Amino acid replacements in a nanobody against a HEPN domain-containing protein

The target was a HEPN domain-containing protein from Thermoprotei.

Target sequence: MELISKGEESFELAKMSMEKGVYWLVCFLSHQSVELVAKGKLYIKAGSFPFTHNICTLIRLLGNPSQEVLDACEFLNPHYTASRYSQMDYYSKNTAELCMRNAEVILSWLKTL

Starting nanobody, numbered sequentially rather than by an antibody scheme: QVQLQESGGGLVQPGGSLRLSCAASGFTFSEAAMRWYRQAPGEEREFVAFISSSGSLPNYADSVKGRFTISRDNGKNTLYLQMNSLKPEDTAVYFCVANDSDGDASWGQGTQVTVSS

Computed backbone of the complex, before any changes:
Amino acid sequence: MELISKGEESFELAKMSMEKGVYWLVCFLSHQSVELVAKGKLYIKAGSFPFTHNICTLIRLLGNPSQEVLDACEFLNPHYTASRYSQMDYYSKNTAELCMRNAEVILSWLKTL
Amino acid sequence: QVQLQESGGGLVQPGGSLRLSCAASGFTFSEAAMRWYRQAPGEEREFVAFISSSGSLPNYADSVKGRFTISRDNGKNTLYLQMNSLKPEDTAVYFCVANDSDGDASWGQGTQVTVSS
Repeated sequence: MELISKGEESFELAKMSMEKGVYWLVCFLSHQSVELVAKGKLYIKAGSFPFTHNICTLIRLLGNPSQEVLDACEFLNPHYTASRYSQMDYYSKNTAELCMRNAEVILSWLKTL
Repeated sequence: QVQLQESGGGLVQPGGSLRLSCAASGFTFSEAAMRWYRQAPGEEREFVAFISSSGSLPNYADSVKGRFTISRDNGKNTLYLQMNSLKPEDTAVYFCVANDSDGDASWGQGTQVTVSS
């Protein structure tokens, strides 16, 4: 329950970060939103969750996601590490928009569970 | 060890076309999502296109949507970028990129695309 709430808060902060033009943070928070909501759903379902940041692993454990959801997690997955540690400053507004769009695909699916 | 080798760049007139290739080895290509980035002189690298491991849902930067097509051949471990209706603004070094699950990027050497009259 607290994990799901923190995930939802993370997505609201991603929206605010978009407005402030902090595009690396948009992608990080988009990833974190999905990770935390997925972990919260796993905890409700199974009483535990894997200690991983790989959101593709988490969503596969929750059910049988569509190919659209699987493609979205592959887009989003690298941004947990790359957004904070990469020497490559490749975070544009367009990339941030794609991060948020792909997170919304997964979050919408998670709501159906 | 991840190896990515781009080819197919060159000089082309505005409105022309080029097809870039990226030969990949040292990892399970069919299980990896792949990306193209580009970098113009004096600018930061920018996202161009993404393709999932299955190839089913590509994503594009707004500046290239409708003109560029990303594709992959998992049997040949090769990533492609078909670039049509090229503009001078597309002049850049184009990089093939693979990301592991920890977000670490492996970059190719790049191939130069120059669009000028």

All structures and effects described here are unverified predictions from a structural model, not measurements.

Upon the replacement G103N in CDR3, the complex was predicted to form about as readily as with the starting nanobody, the initial baseline. The glycine had grazed target P78, T81 and A82, whereas the asparagine made no persistent contact. Nanobody R45 gained packing against target Y90, to no evident benefit, and the glycine was retained.

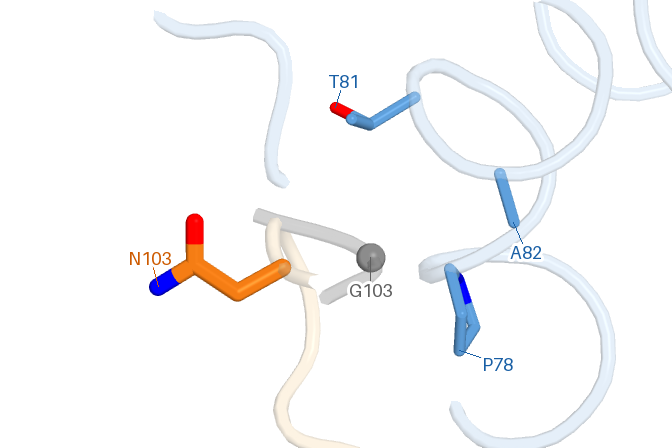
G103N near target P78, T81 and A82, with the old side chain in gray, the new one in orange and target residues in blue. Only one of the repeated predictions is pictured each time, with dashes for its possible hydrogen bonds; a bond that most other predictions lack is treated as absent in the text.

Predicted binding by the S52H mutant, altered in CDR2, trailed far behind that of the baseline. The serine had both hydrogen-bonded to and packed against target D71. With histidine, no reliable binding mode emerged, suggesting that the ring was too bulky for a site that suited a small hydroxyl group. The replacement was discarded.

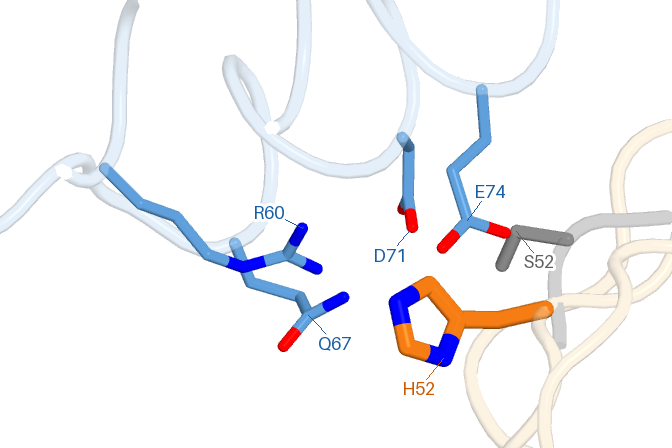
S52H with target R60, Q67, D71 and E74.

S53P, S54N and L57K were introduced together in CDR2, and the predicted outcome was a decline in binding. Nanobody N54 preserved the serine's hydrogen bond to target Q67, and K57 turned the leucine's packing on target E68 into a salt bridge while still resting on D71. P53, however, merely packed against target E74, which S53 had hydrogen-bonded through both backbone and side chain. Proline can donate neither bond, a plausible but untested cause of the decline. None of the three was kept.

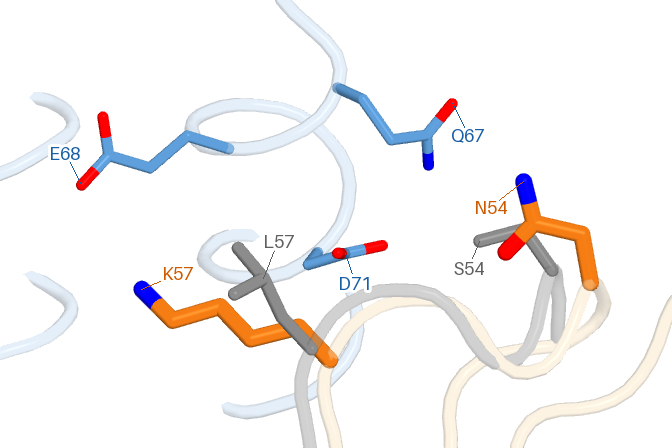
L57K and S54N with target Q67, E68 and D71.

Upon S101R in CDR3, the modelled complex formed more readily. The serine had only brushed target N54 and N77, whereas R101 hydrogen-bonded to target N54 through its backbone. Elsewhere, nanobody S54 gained a hydrogen bond to target D71, nanobody D62 gained hydrogen bonds to target N94, and an unfavorable approach of nanobody E44 to target D89 disappeared. The benefit may therefore have come from a resettling of the interface more than from the arginine's charge. This mutant became the baseline.

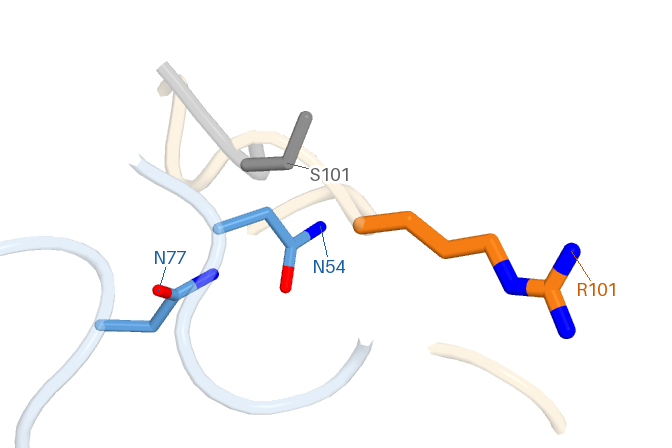
S101R with target N54 and N77.

Computed binding by the mutant combining A33K in CDR1, S54H in CDR2 and N99L in CDR3 fell far short of the baseline. A33 had lightly touched target E74, S54 had hydrogen-bonded to target Q67 and D71, and N99 had packed on target P78. The mutant could not be placed on the target with confidence, so its contacts could not identify the harmful replacement. All three were dropped.

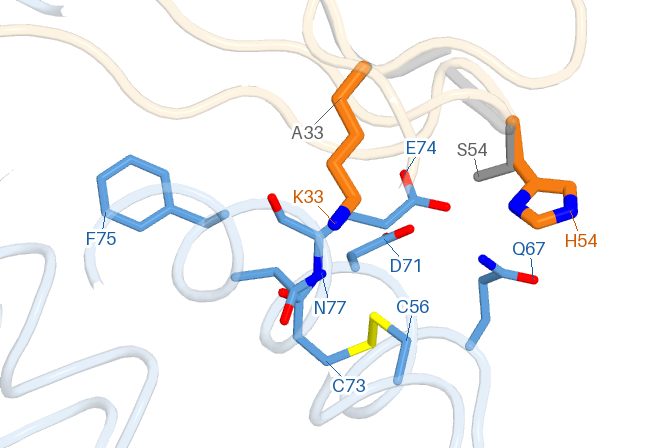
S54H and A33K, laid onto the baseline pose, with target C56, Q67, D71, C73, E74, F75 and N77.

A33K was then made alone, and the result was a large decline in predicted binding, with no dependable bound arrangement. Although lysine might seem a natural partner for target E74, the space beside the alanine was probably too tight for a long side chain. This discarded replacement was sufficient to explain the preceding result, without showing S54H or N99L to be harmless.

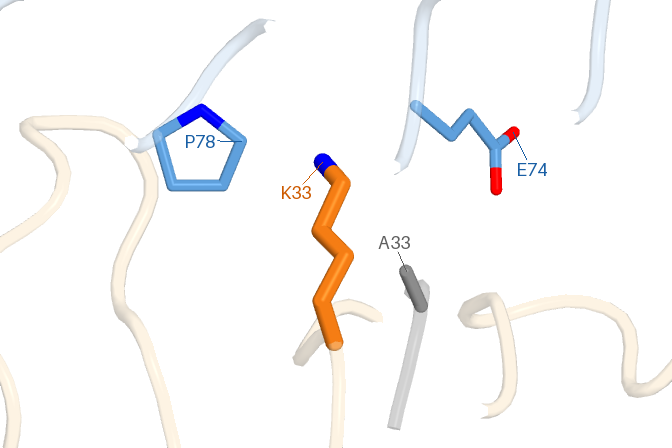
A33K with target E74 and P78.

Upon S53D in CDR2 together with R101N and A105L in CDR3, the complex was expected to form far less readily. S53 had hydrogen-bonded to target E74, R101 had bonded to target N54 through its backbone, and A105 had skimmed target M88. No credible complex remained. An aspartate facing E74 would invite charge repulsion, but its effect was not separated from the other two, and the baseline stood.

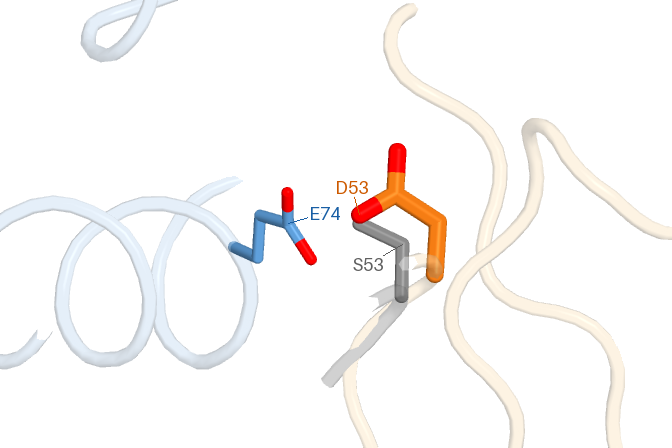
S53D with target E74.

Modelled binding by the CDR3 mutant N99Y was far weaker than that of the baseline. Like the asparagine, the tyrosine packed on target P78, and it added a hydrogen bond to target D89. However, the hydrogen bonds between nanobody D62 and target N94 were lost. The larger ring may have shifted the nanobody, gaining a local contact at the expense of distant ones. N99 was retained.

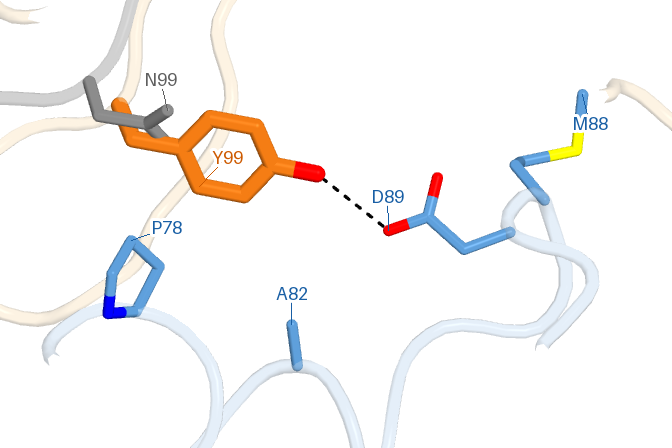
N99Y with target P78, A82, M88 and D89.

The replacement S52N was made in CDR2, and predicted binding declined sharply. Asparagine can donate hydrogen bonds and might have taken over the serine's bond to target D71, yet no convincing binding mode was found. As with histidine, polarity apparently could not make up for extra size, and the serine stayed.

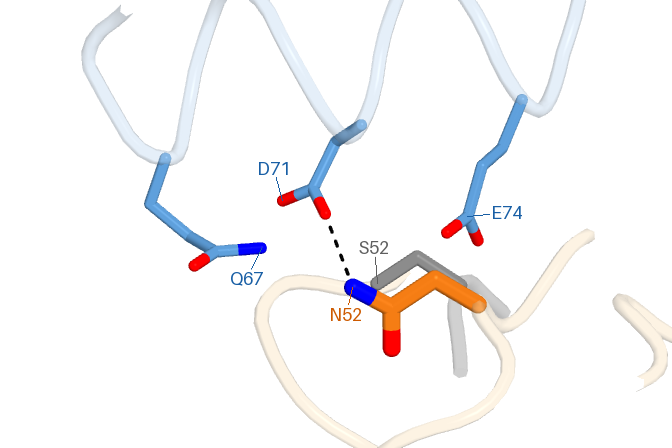
S52N with target Q67, D71 and E74.

Upon S56R in CDR2, the computed complex formed about as readily as before. The serine's hydrogen bond to target D71 gave way to packing of the arginine against target Q67, with no salt bridge. Position 56 thus seemed more tolerant than position 52, although both serines bonded to the same aspartate. The baseline was unchanged.

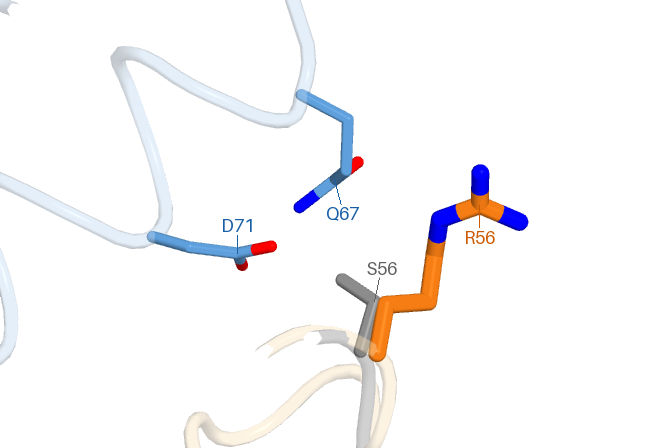
S56R with target Q67 and D71.

Predicted binding by the CDR2 triple mutant F50Y, S56G and L57I lagged far behind the baseline. F50 had packed against target E74 and F75, S56 had bonded to target D71, and L57 had rested on target E68. The mutant had no well-defined position on the target. An added hydroxyl at a packed site, a more flexible loop or altered branching could each have contributed, and all were set aside.

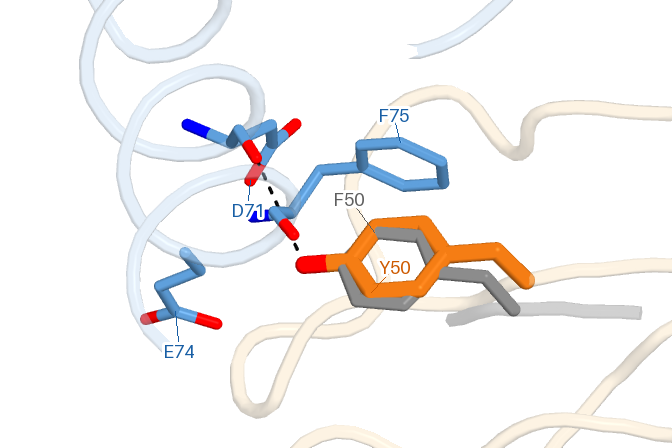
F50Y with target D71, E74 and F75.

L57I was next made by itself, and the outcome was a decline in predicted binding. The leucine's packing on target E68 was lost, and the isoleucine only grazed target D71. Branching nearer the backbone probably suited this surface less well. The loss was smaller than in the triple mutant, implying that F50Y, S56G or both had added to it there. The leucine was kept.

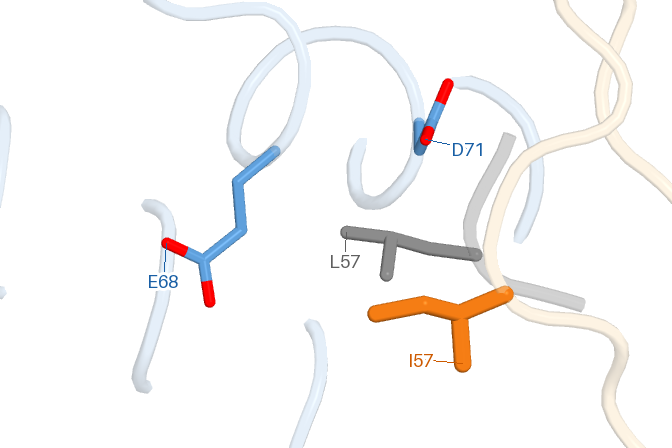
L57I with target E68 and D71.

Upon S53A and S56A in CDR2 with D102N in CDR3, the modelled complex formed much less readily. The alanines removed the hydroxyls that had bonded to target E74 and D71, while D102 had made only glancing contact with target N54. No trustworthy bound structure resulted. Because S56R had shed the D71 bond without cost, S53A was the likelier cause, although it was not isolated. The mutant was discarded.

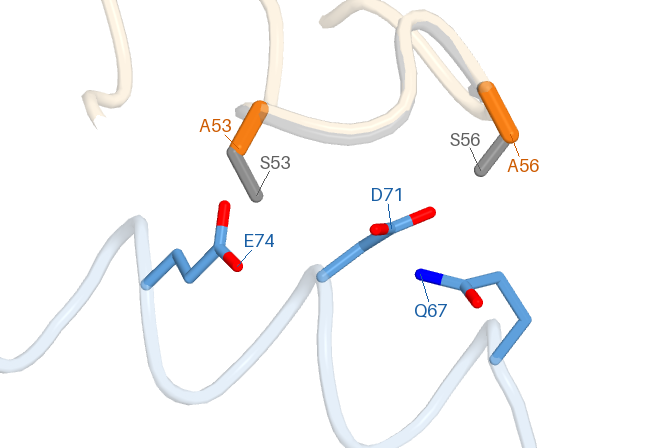
S56A and S53A with target Q67, D71 and E74.

Predicted binding by the CDR2 mutant P58R surpassed that of the baseline. Neither proline nor arginine made lasting contact with the target, and the only new interaction was a hydrogen bond from nanobody D102 to target N54. The contacts did not readily explain the gain, which may have reflected a freer backbone or added positive charge. P58R joined S101R in the baseline.

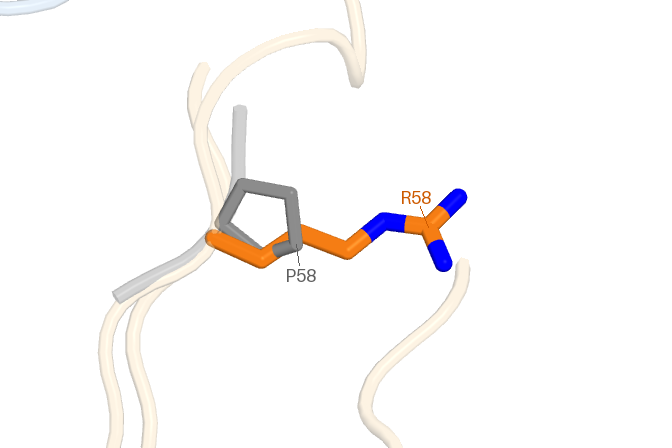
P58R, with no target residue close enough to be drawn.

The replacement A33S was made in CDR1, and computed binding was essentially unchanged. The alanine, which in this baseline packed on target E74, gave way to a serine that touched it only lightly. Unlike lysine, a small side chain was tolerated, but the hydroxyl found no hydrogen bond to the target. The alanine remained.

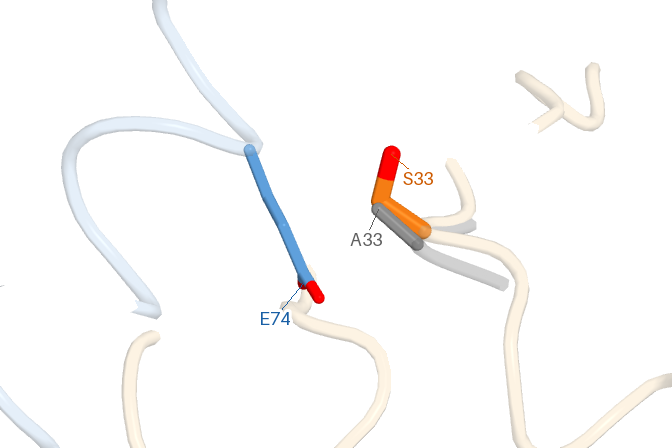
A33S with target E74.

Upon S52D in CDR2, the complex was predicted to form far less readily, and no reliable binding mode was obtained. The hydroxyl that had bonded to target D71 was exchanged for a larger carboxylate, which probably added repulsion to the crowding inferred for histidine and asparagine. The replacement was not kept.

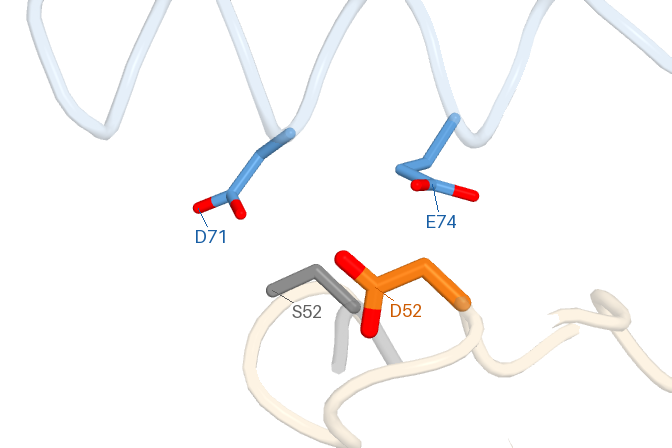
S52D with target D71 and E74.

Modelled binding by the mutant carrying A33S in CDR1 with G103N and D104N in CDR3 exceeded that of the baseline. S33 packed on target E74 as the alanine had. Where the glycine had brushed target N77 and P78, N103 packed against N77 and hydrogen-bonded to its backbone. Position 104 had no stable target contact before or after. Nanobody R35 gained packing on target P78, and nanobody R45 gained packing and a backbone-to-backbone hydrogen bond with target M88, while the bond from nanobody D102 to target N54 was lost. A33S and G103N had each been neutral alone, the latter on an earlier baseline, but D104N was never tested singly, so the gain could be assigned only to the combination. All three entered the baseline.

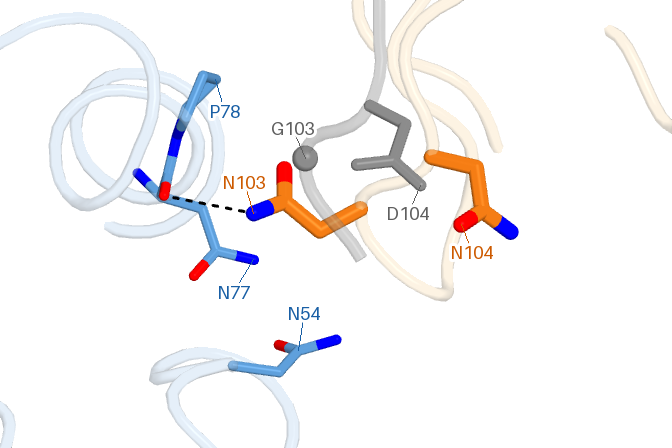
G103N and D104N with target N54, N77 and P78.

S52D was made again on this baseline, and the outcome was once more a steep decline in predicted binding. The serine had still bonded to and packed against target D71, and the mutant again lacked a credible binding mode. The replacements elsewhere had evidently not made this site more accommodating, and S52 was retained.

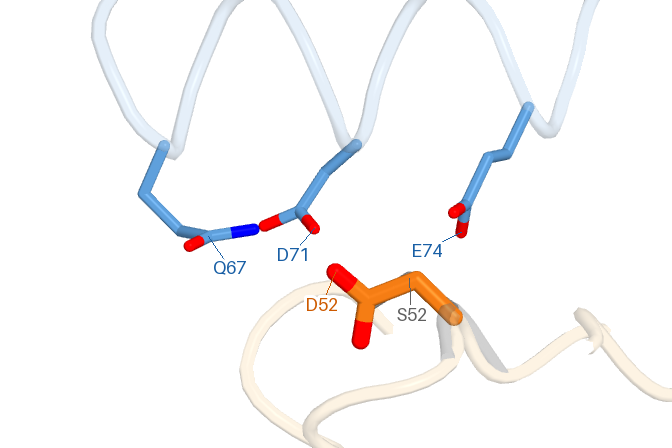
S52D, laid onto the baseline pose, with target Q67, D71 and E74.

The best design carried A33S, P58R, S101R, G103N and D104N. It was predicted to bind far better than the starting nanobody, with a confidently modelled interface.

Final sequence: QVQLQESGGGLVQPGGSLRLSCAASGFTFSEASMRWYRQAPGEEREFVAFISSSGSLRNYADSVKGRFTISRDNGKNTLYLQMNSLKPEDTAVYFCVANDRDNNASWGQGTQVTVSS

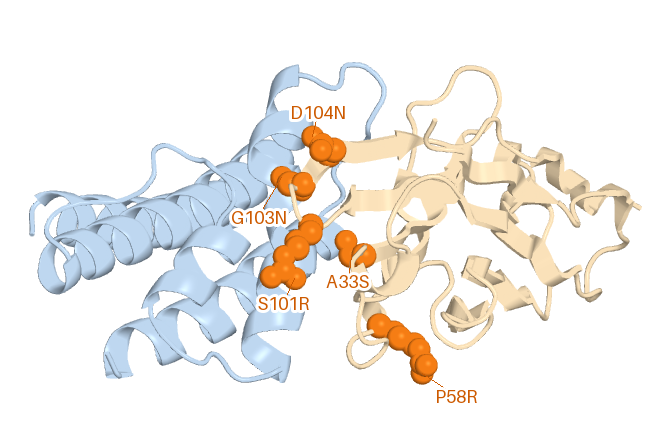
The final complex, with the target in pale blue, the nanobody in pale orange and side chains that differ from the start as orange spheres.

Overall, the predictions favored small hydrogen-bond donors in CDR2 facing the target's acidic helical surface: S52 against D71, S53 against E74, and S54 against Q67 and D71. Serine at position 52 was the best-supported requirement, whereas the evidence for positions 53 and 54 came only from combined replacements. Beside these, nanobody F47, F50 and N59 packed around target F75, with F47 and N59 also reaching L98, and R35 bonded to the backbone of target E74 and F75. Nanobody R45 engaged target M88 and Y90, and nanobody D62 bonded to target N94. The predictions also favored a small residue at nanobody position 33, leucine at 57, arginine at 58 and 101, and asparagine at 99 and, in combination, at 103 and 104. They disfavored larger or acidic side chains at 52, lysine at 33, isoleucine at 57 and tyrosine at 99. Neither a nearby opposite charge nor an extra hydrogen bond ensured a predicted gain, and fit to the existing interface appeared to matter more.